Side-chain choices for a minibinder against an Agromyces peptidase S74 domain-containing protein

A helical surface rich in leucine and valine offers plenty of nonpolar area, but a binder must cover it while accommodating the charged and polar side chains scattered along it. That is the problem posed by this site on a peptidase S74 domain-containing protein from Agromyces. All structures and binding effects here are computed, not measured, and may be mistaken.

Target sequence: MSGGYQRGSGDGLDGLVQQINEIKRRLRELEIPSGTQNASLVAQVQAKLAELTETVEELVESAMDDFYTKAEIDAKVASPGAIAPSTVTASGAISSAGSLTVAGEVRMPNVPVTILTSAYFATYGSTSDGGRIGHVPSSQRFKQDIAPATLDPATLQALQVVTFRYINAVEELGEDADQEIGLIAEEVHALGLHWLVYYDADGLPFGIKYDRLSLALLPVVQSLTNDVAAIKTLLGV

Starting minibinder, 83 residues: SEEEEAAEIRRGLQAVMRNLDVLEVELEETGRRLRDAQAAAASGAASPEETVRAFRSVVRSLASILNGLTRNKSIVEELVARM

This is the structural model for those sequences.
């Protein structure tokens, strides 16, 4: 089907359509007489005129078969179906109801500094932040209500490091599923250490803020350092 | 005279037929150019811009041929009225 192929610019195509419509109007005005049959030269000339007029009509129709109107083009642009462009440059937002798959690198060289209000590590914002990729800054110019944290060493010492395997990994790989090491989000939550826990949309313990765990241990290490210093003084070393 | 008038009308009709024969040749050439432009477009050998330009050339030729047809039709009508 040759007729589905898009051609030309809108300005150029508009001019061509106008010319074709004028030809059609003129053809309607070019009337061939009917009436008295004269087997003479008049009949021959009139037959030739009719023949050429019909041939012009056929060529006009053939030329029209290869073009879309502006309205048809506008409709195809609005709802093109599947496309396979070599490049895409969008001046506005791109939205997809489904996933985006990129076989190569994703580069975001001019990403503005985005200050997330609630974030998990790995550069994803929480759902309250719209899931944006961004930066979580540490300068005091971005923080308020700054106060010393109260961190109970006894509570922190109750954290239990465990080994485990993910259920999905075992289902897919069986005995080949990797053994992992970490904390259990529910156990950390039960200790009251909520600031170390990610919660899902239903408010249930979901993950661990491992990037903050070293902060939790700092008071324990400081206390241990002080105790060691005290012991060394007691022993005279 | 009546003989002179009839001969003049005949020569006029014969001139119209020769004009139509020329227009027929032009129309055949225009048809070939249209077919060539359609084939180049279908194969991808012609860009969209080249295709529009070629079709515009064809349409201009068709408009010129119609001008010729219109003139010769008027001449025939004048000659017939004199018969």
């Amino acid at each position: 089907m040759s007729g589905g192929y898009q051609r030309g610019s809108g300005d150029g195509l508009d001019g061509l359509v106008q010319q074709i419509n004028e030809i059609k109007r003129r053809l309607r005005e070019l009337e061939i007489p009917s009436g008295t049959q004269n087997a003479s030269l008049v009949a021959q000339v009139q037959a030739k005129l009719a023949e050429l007029t019909e041939t012009v009509e056929e060529l006009v129709e053939s030329a029209m078969d290869d073009f879309y109107t502006k309205a048809e083009i506008d409709a195809k642009v609005a709802s093109p179906g599947a496309i396979a462009p070599s490049t895409v440059t969008a001046s506005g937002a791109i939205s997809s109801a489904g996933s985006l798959t990129v076989a190569g690198e994703v580069r975001m060289p001019n990403v503005p500094v985005t200050i997330l209000t609630s974030a998990y590590f790995a550069t994803y914002g929480s759902t309250s932040d719209g899931g944006r990729i961004g930066h979580v800054p540490s300068s005091q110019r971005f923080k308020q209500d700054i106060a010393p944290a109260t961190l109970d060493p006894a509570t922190l010492q109750a954290l239990q490091v465990v080994t485990f395997r993910y259920i999905n990994a075992v289902e897919e790989l069986g005995e080949d599923a990797d053994q992992e090491i970490g904390l259990i989000a529910e156990e950390v939550h039960a200790l009251g250490l909520h600031w170390l826990v990610y919660y899902d949309a239903d408010g249930l313990p979901f993950g661990i803020k491992y990037d903050r765990l070293s902060l939790a241990l700092l008071p324990v290490v400081q206390s241990l350092t002080n105790d060691v210093a005290a012991i060394k003084t007691l022993l005279g070393v | 005279s009546e003989e002179e008038e009839a001969a003049e009308i005949r020569r006029g009709l014969q001139a119209v037929m020769r004009n139509l024969d020329v227009l027929e040749v032009e129309l055949e050439e225009t048809g070939r150019r249209l077919r060539d432009a359609q084939a180049a477009a279908a194969s991808g050998a012609a860009s969209p811009e080249e295709t529009v330009r070629a079709f515009r050339s064809v349409v201009r030729s068709l408009a010129s041929i119609l001008n010729g047809l219109t003139r010769n039709k008027s001449i025939v009508e004048e000659l017939v009225a004199r018969m």

In the starting model, the binder's first helix lays L13, M17, L20, L27 and L34 along the target from L41 to A63, and its second helix adds F55, L62, L69, V76 and V80. Binder D21 and E24 form salt bridges with target K48. Each candidate is made from the running best, initially this design, and compared with it.

If N67D and K73Q are introduced into the binder, binding is predicted to weaken sharply. Both lie in the second helix, where N67 has no consistent target contact and K73 only grazes target L49. The candidate cannot be placed reliably on the target. Adding a negative charge while removing a positive one may matter, but the sparse original contacts do not explain the loss.

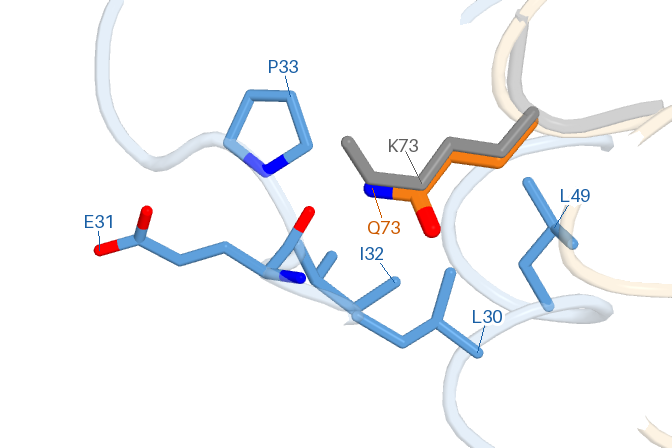
Binder K73Q overlaid on the earlier pose near target L30, E31 and L49, with the old side chain gray, the new one orange and target residues blue. Dashes in these pictures mark polar contacts in a single prediction; the text follows the consensus of the predictions, so the two can differ.

L66E is likely, relative to the running best, to be strongly detrimental to binding. The second-helix leucine makes only slight contact with target I23, yet with glutamate the model finds no dependable arrangement for the complex. A carboxylate is costly to strip of water, so a plausible inference is that these surroundings are too nonpolar for it.

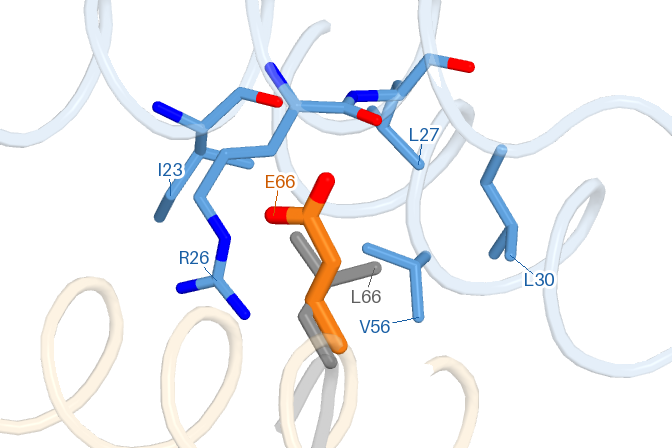
Binder L66E overlaid on the earlier pose near target I23, R26, L27 and V56.

For the variant with F55L and N67D, we would expect binding to be much weaker than the running best's. Binder F55 rests against target A63, D66 and F67, and the candidate's position on the target becomes uncertain. Leucine offers less surface than the aromatic ring, but N67D has now appeared in both this and an earlier large loss, so F55L cannot be singled out.

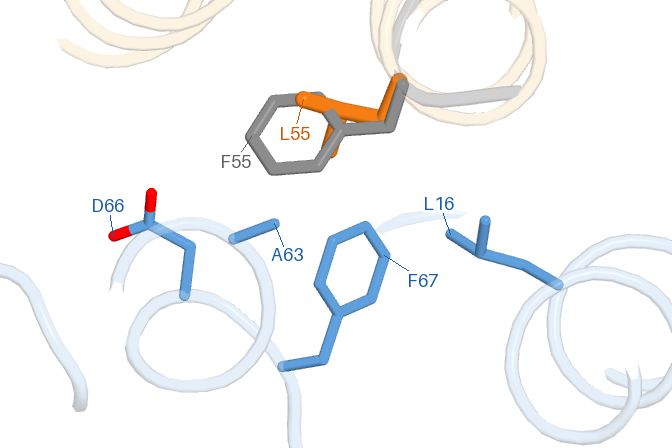
Binder F55L overlaid on the earlier pose near target A63, D66 and F67.

Q38E is flagged as probably far looser than the running best. In the binder's first helix, Q38 hydrogen bonds to target D66 and to both the side chain and backbone of target S62. With glutamate, no reliable pose emerges. The shape is nearly unchanged, so the likely cause is the loss of the amide's hydrogen bond donor and the arrival of a negative charge beside an aspartate.

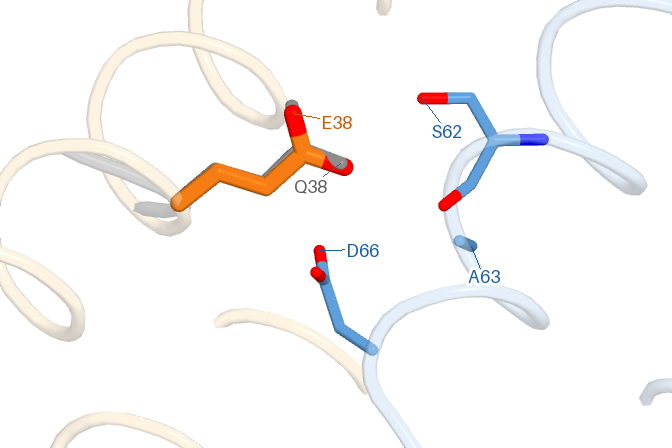
Binder Q38E overlaid on the earlier pose near target S62, A63 and D66.

The L20N and L62G changes together are predicted to be neutral for binding. Binder N20 keeps the leucine's contacts with target L49 and L52 but loses K48, while G62 gives up target L59 and only brushes V56 and V60. The binder shifts, bringing its T30, I65 and L69 against target L59, V56 and T53, respectively. These gains may offset the losses, which include binder M17's hold on target Q44 and K48. The starting design is retained.

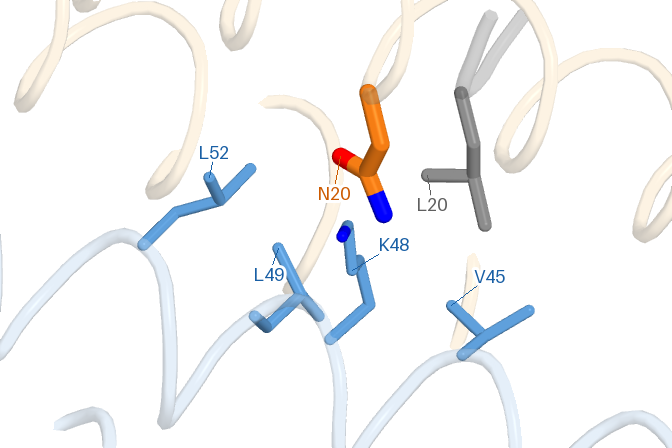
Binder L20N with target V45, K48, L49 and L52.

If A63L and K73P are introduced, binding is expected to weaken greatly. Binder A63 has no lasting target contact, K73 is marginal at target L49, and the candidate yields no trustworthy pose. Proline lacks the backbone NH that a helix needs and may distort the second helix, although the bulkier residue at 63 could also contribute.

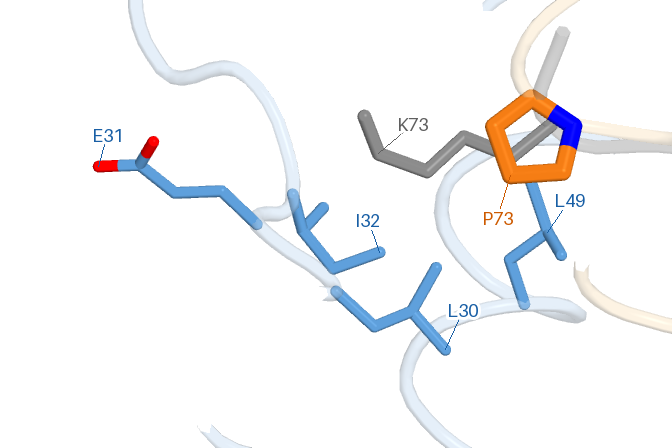
Binder K73P overlaid on the earlier pose near target L30, E31, I32 and L49.

Q14G with R60K is likely to be detrimental to binding. Binder Q14 loses a faint contact with target L41, and neither residue at 60 engages the target consistently. The pose moves and binder F55 parts from target A63. The mutated positions' contacts explain little, though glycine may loosen the first helix.

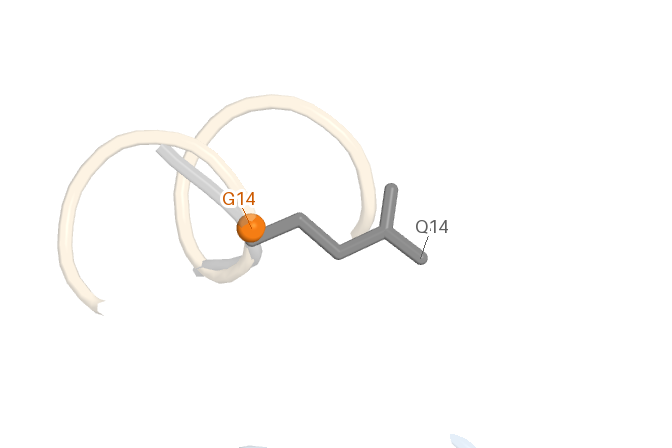
Binder Q14G, with no target residue close enough to be drawn.

For the variant with V52D and F55M, we would expect binding to be much stronger than the running best's. Binder position 52 trades a light touch on target F67 for one on Y5. M55 keeps target A63, leaves D66 and F67, and settles against Y5. Elsewhere, binder I9, L13 and R56 gain contacts with target N38, V45 and Y5, respectively. Flexible methionine may let the helices seat better, but the credit belongs to the pair. This candidate becomes the running best.

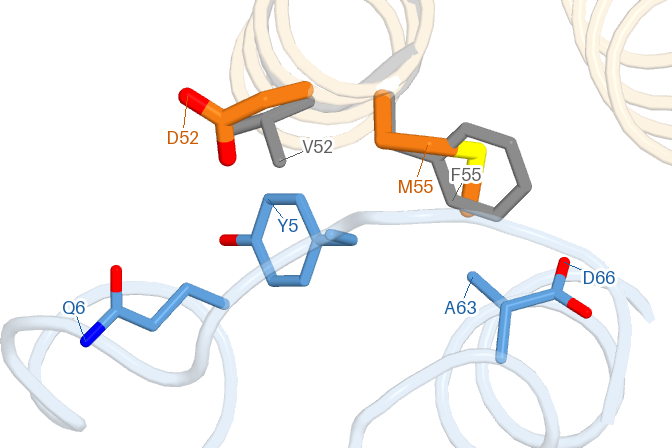
Binder F55M and V52D with target Y5, Q6, A63 and D66.

V76R is flagged as probably looser than the running best. The second-helix valine sits lightly among target L30, V42, V45, Q46 and L49. Arginine presses against V45 and hydrogen bonds to Q46, but the recently gained contacts of binder I9, L13 and R56 disappear. One hydrogen bond apparently does not pay for a long, charged side chain in a mostly nonpolar spot.

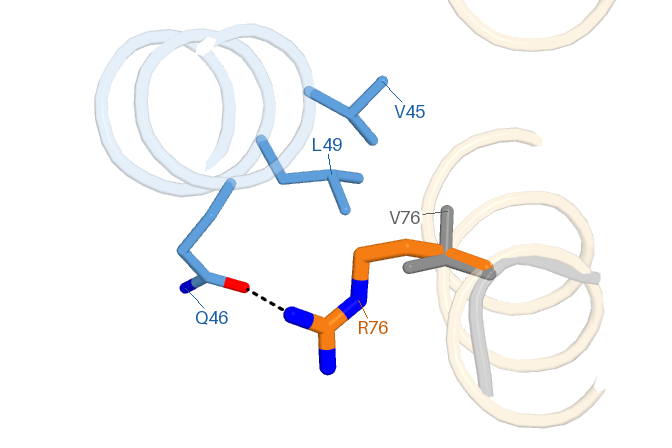
Binder V76R with target V45, Q46 and L49.

The L34Y change is predicted to hurt binding severely. Binder L34 lies against target L59 and A63, whereas tyrosine meets target Y5 and G10 instead. The pose shifts, and although binder L62 reaches target L13, binder I9, L13 and L27 lose target N38, V45 and L52, respectively. The rigid ring seems not to fit the leucine's place, with effects well along the first helix.

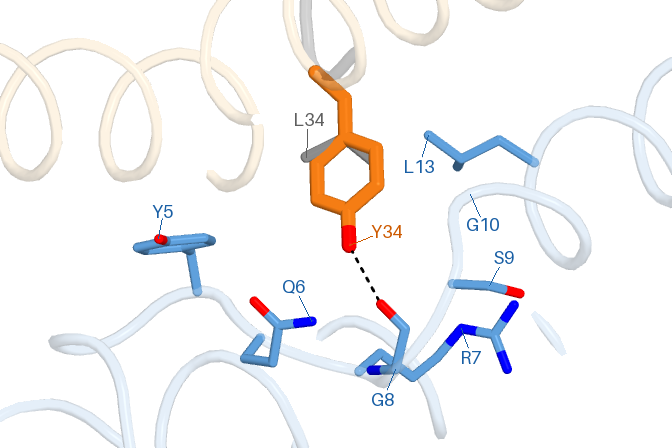
Binder L34Y with target Y5, G10 and L13.

If K73L is introduced, binding is predicted to improve. In the running best, binder K73 now lies against target R26, L27 and L49 and hydrogen bonds to Q46. Leucine gives up that bond, keeps the other contacts and adds target I23. It presumably suits this nonpolar patch and removes a positive charge near target R26. The gain comes despite binder I9 losing target N38, and binder L13 and V16 losing V45. K73L is carried forward alongside V52D and F55M.

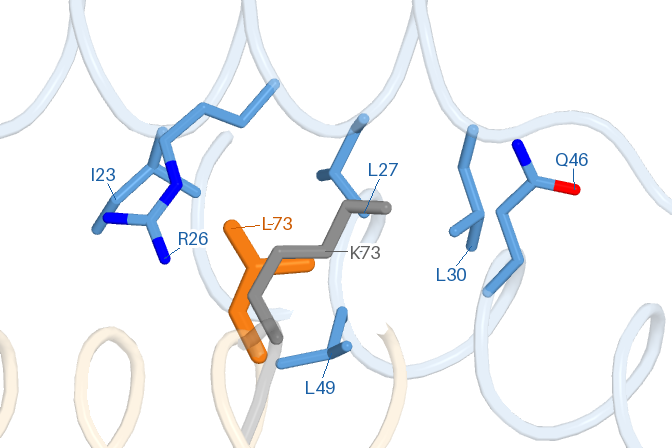
Binder K73L with target I23, R26, L27, Q46 and L49.

L73Y is likely, relative to this new running best, to be detrimental to binding. Tyrosine retains target R26, L27 and L49, reaches L30 and hydrogen bonds to the backbone of R26. However, it loses target I23, and a hydrogen bond between binder N67 and target Q19 breaks. A compact aliphatic side chain appears to fit here better than a ring with a polar tip.

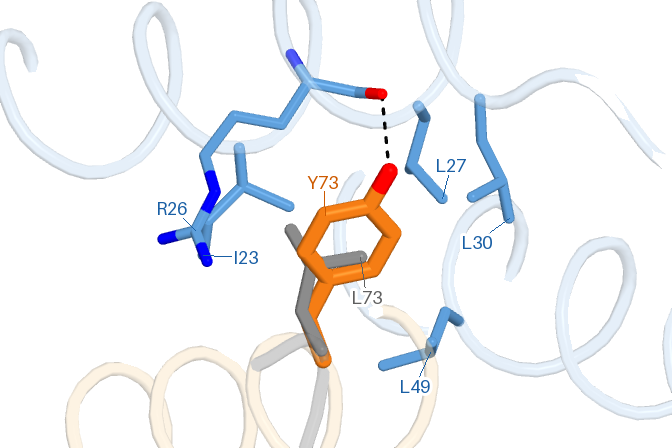
Binder L73Y with target I23, R26, L27, L30 and L49.

For the variant with G31N and V76M, we would expect binding on par with the running best's. Binder N31 makes fuller contact with target L59 than glycine does, and M76 fills the space by target L30, V45, Q46 and L49. Binder L13 and V16 regain target V45, while L34 loses target A63. The added contact brings no net computed benefit, and the pair is not kept.

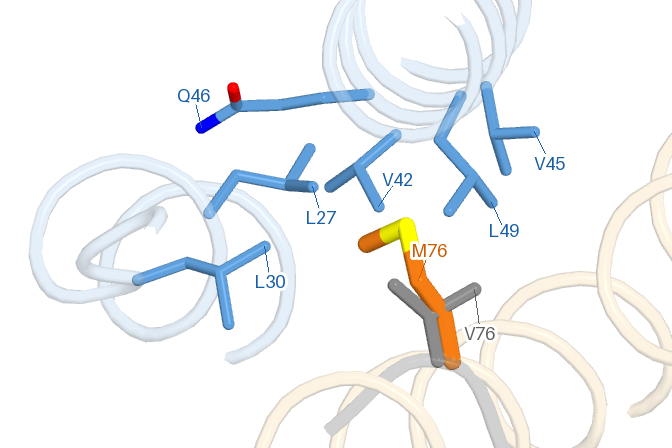
Binder V76M with target L30, V45, Q46 and L49.

L27M with L66W is flagged as probably looser than the running best. Binder M27 meets the same target residues as leucine, L52, T55 and V56. Binder L66 is by now well seated against target L16, Q19, I20 and V56, and tryptophan adds I23 and a hydrogen bond to Q19. Yet binder N67 loses its own bond to Q19, and binder L69 leaves target L49. The large indole may crowd its neighbors, though an effect of L27M cannot be excluded.

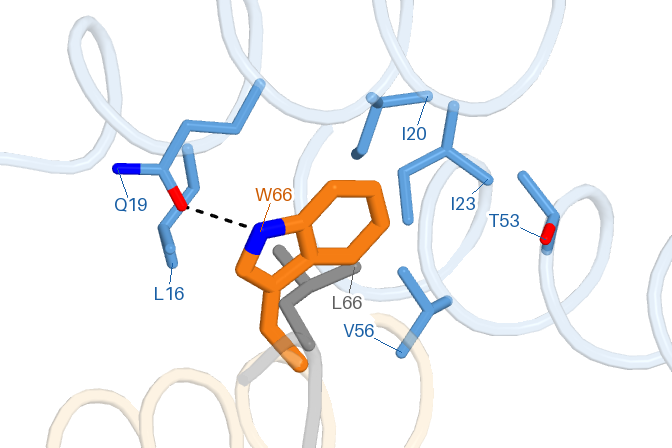
Binder L66W with target L16, Q19, I20, I23 and V56.

The A6L and L34M changes are computed to be neutral for binding. Binder position 6 keeps its backbone hydrogen bond to target N38 but loses contact with Q37. M34 preserves the contacts with target L59 and A63, suggesting that a flexible chain can occupy the space that tyrosine leaves. The running best is unchanged.

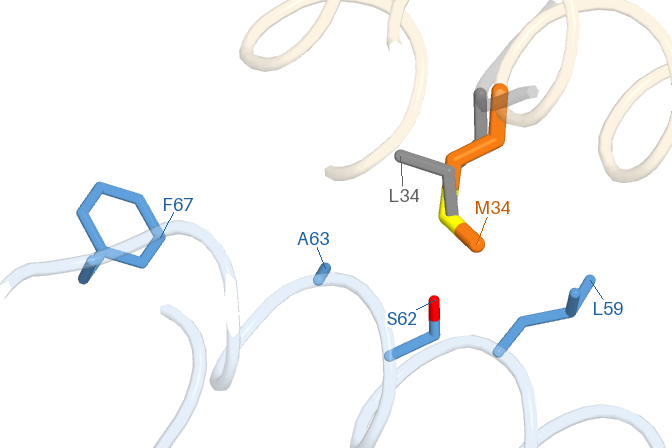
Binder L34M with target L59, S62, A63 and F67.

If E3D and R56S are introduced, predicted binding stays about the same. Binder E3 only skims target Q37, R56 no longer has a persistent partner, and neither replacement engages the target. Both positions appear peripheral, and the mutations are not adopted.

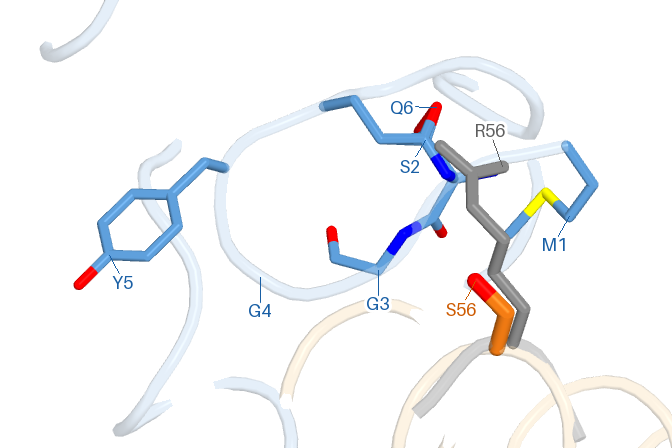
Binder R56S with target residues M1 through Q6.

The best design overall carries V52D, F55M and K73L. It is predicted to bind far better than the starting design, with a confidently modelled interface.

Final sequence: SEEEEAAEIRRGLQAVMRNLDVLEVELEETGRRLRDAQAAAASGAASPEETDRAMRSVVRSLASILNGLTRNLSIVEELVARM

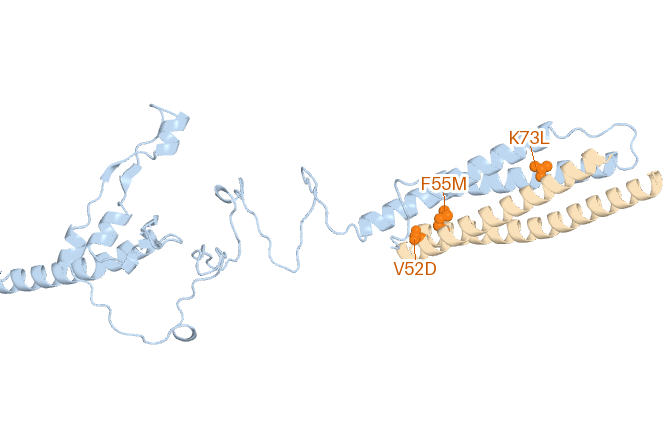
The final complex, with the target pale blue, the binder pale orange and side chains that differ from the start as orange spheres.

Against this target, the predictions favor a long, largely aliphatic binding face. Binder L13, M17, L20, L27 and L34 follow the target from L41 to A63, while L62, L66 and L73 bridge that stretch and the one from L16 to L27. Leucine does best of the residues tried at 66 and 73, position 34 accepts leucine or methionine, and 76 accepts valine or methionine. M55, lying against target A63 and F67 in the final model, is favored together with D52. Positions 20 and 62 tolerate a joint change, at least in the starting design.

Polar partners complete the modelled interface. Binder Q38 and N67 offer neutral amides to target S62 and Q19, binder S74 and E77 engage target R26, and binder E24 pairs with target K48. The predictions disfavor glutamate at 38 or 66, arginine at 76 and tyrosine at 34 or 73. With less certainty, because they occur only alongside other mutations, they also argue against aspartate at 67, tryptophan at 66, glycine at 14 and proline at 73. Throughout, they favor side chains that fit without displacing their neighbors over larger ones that add a hydrogen bond.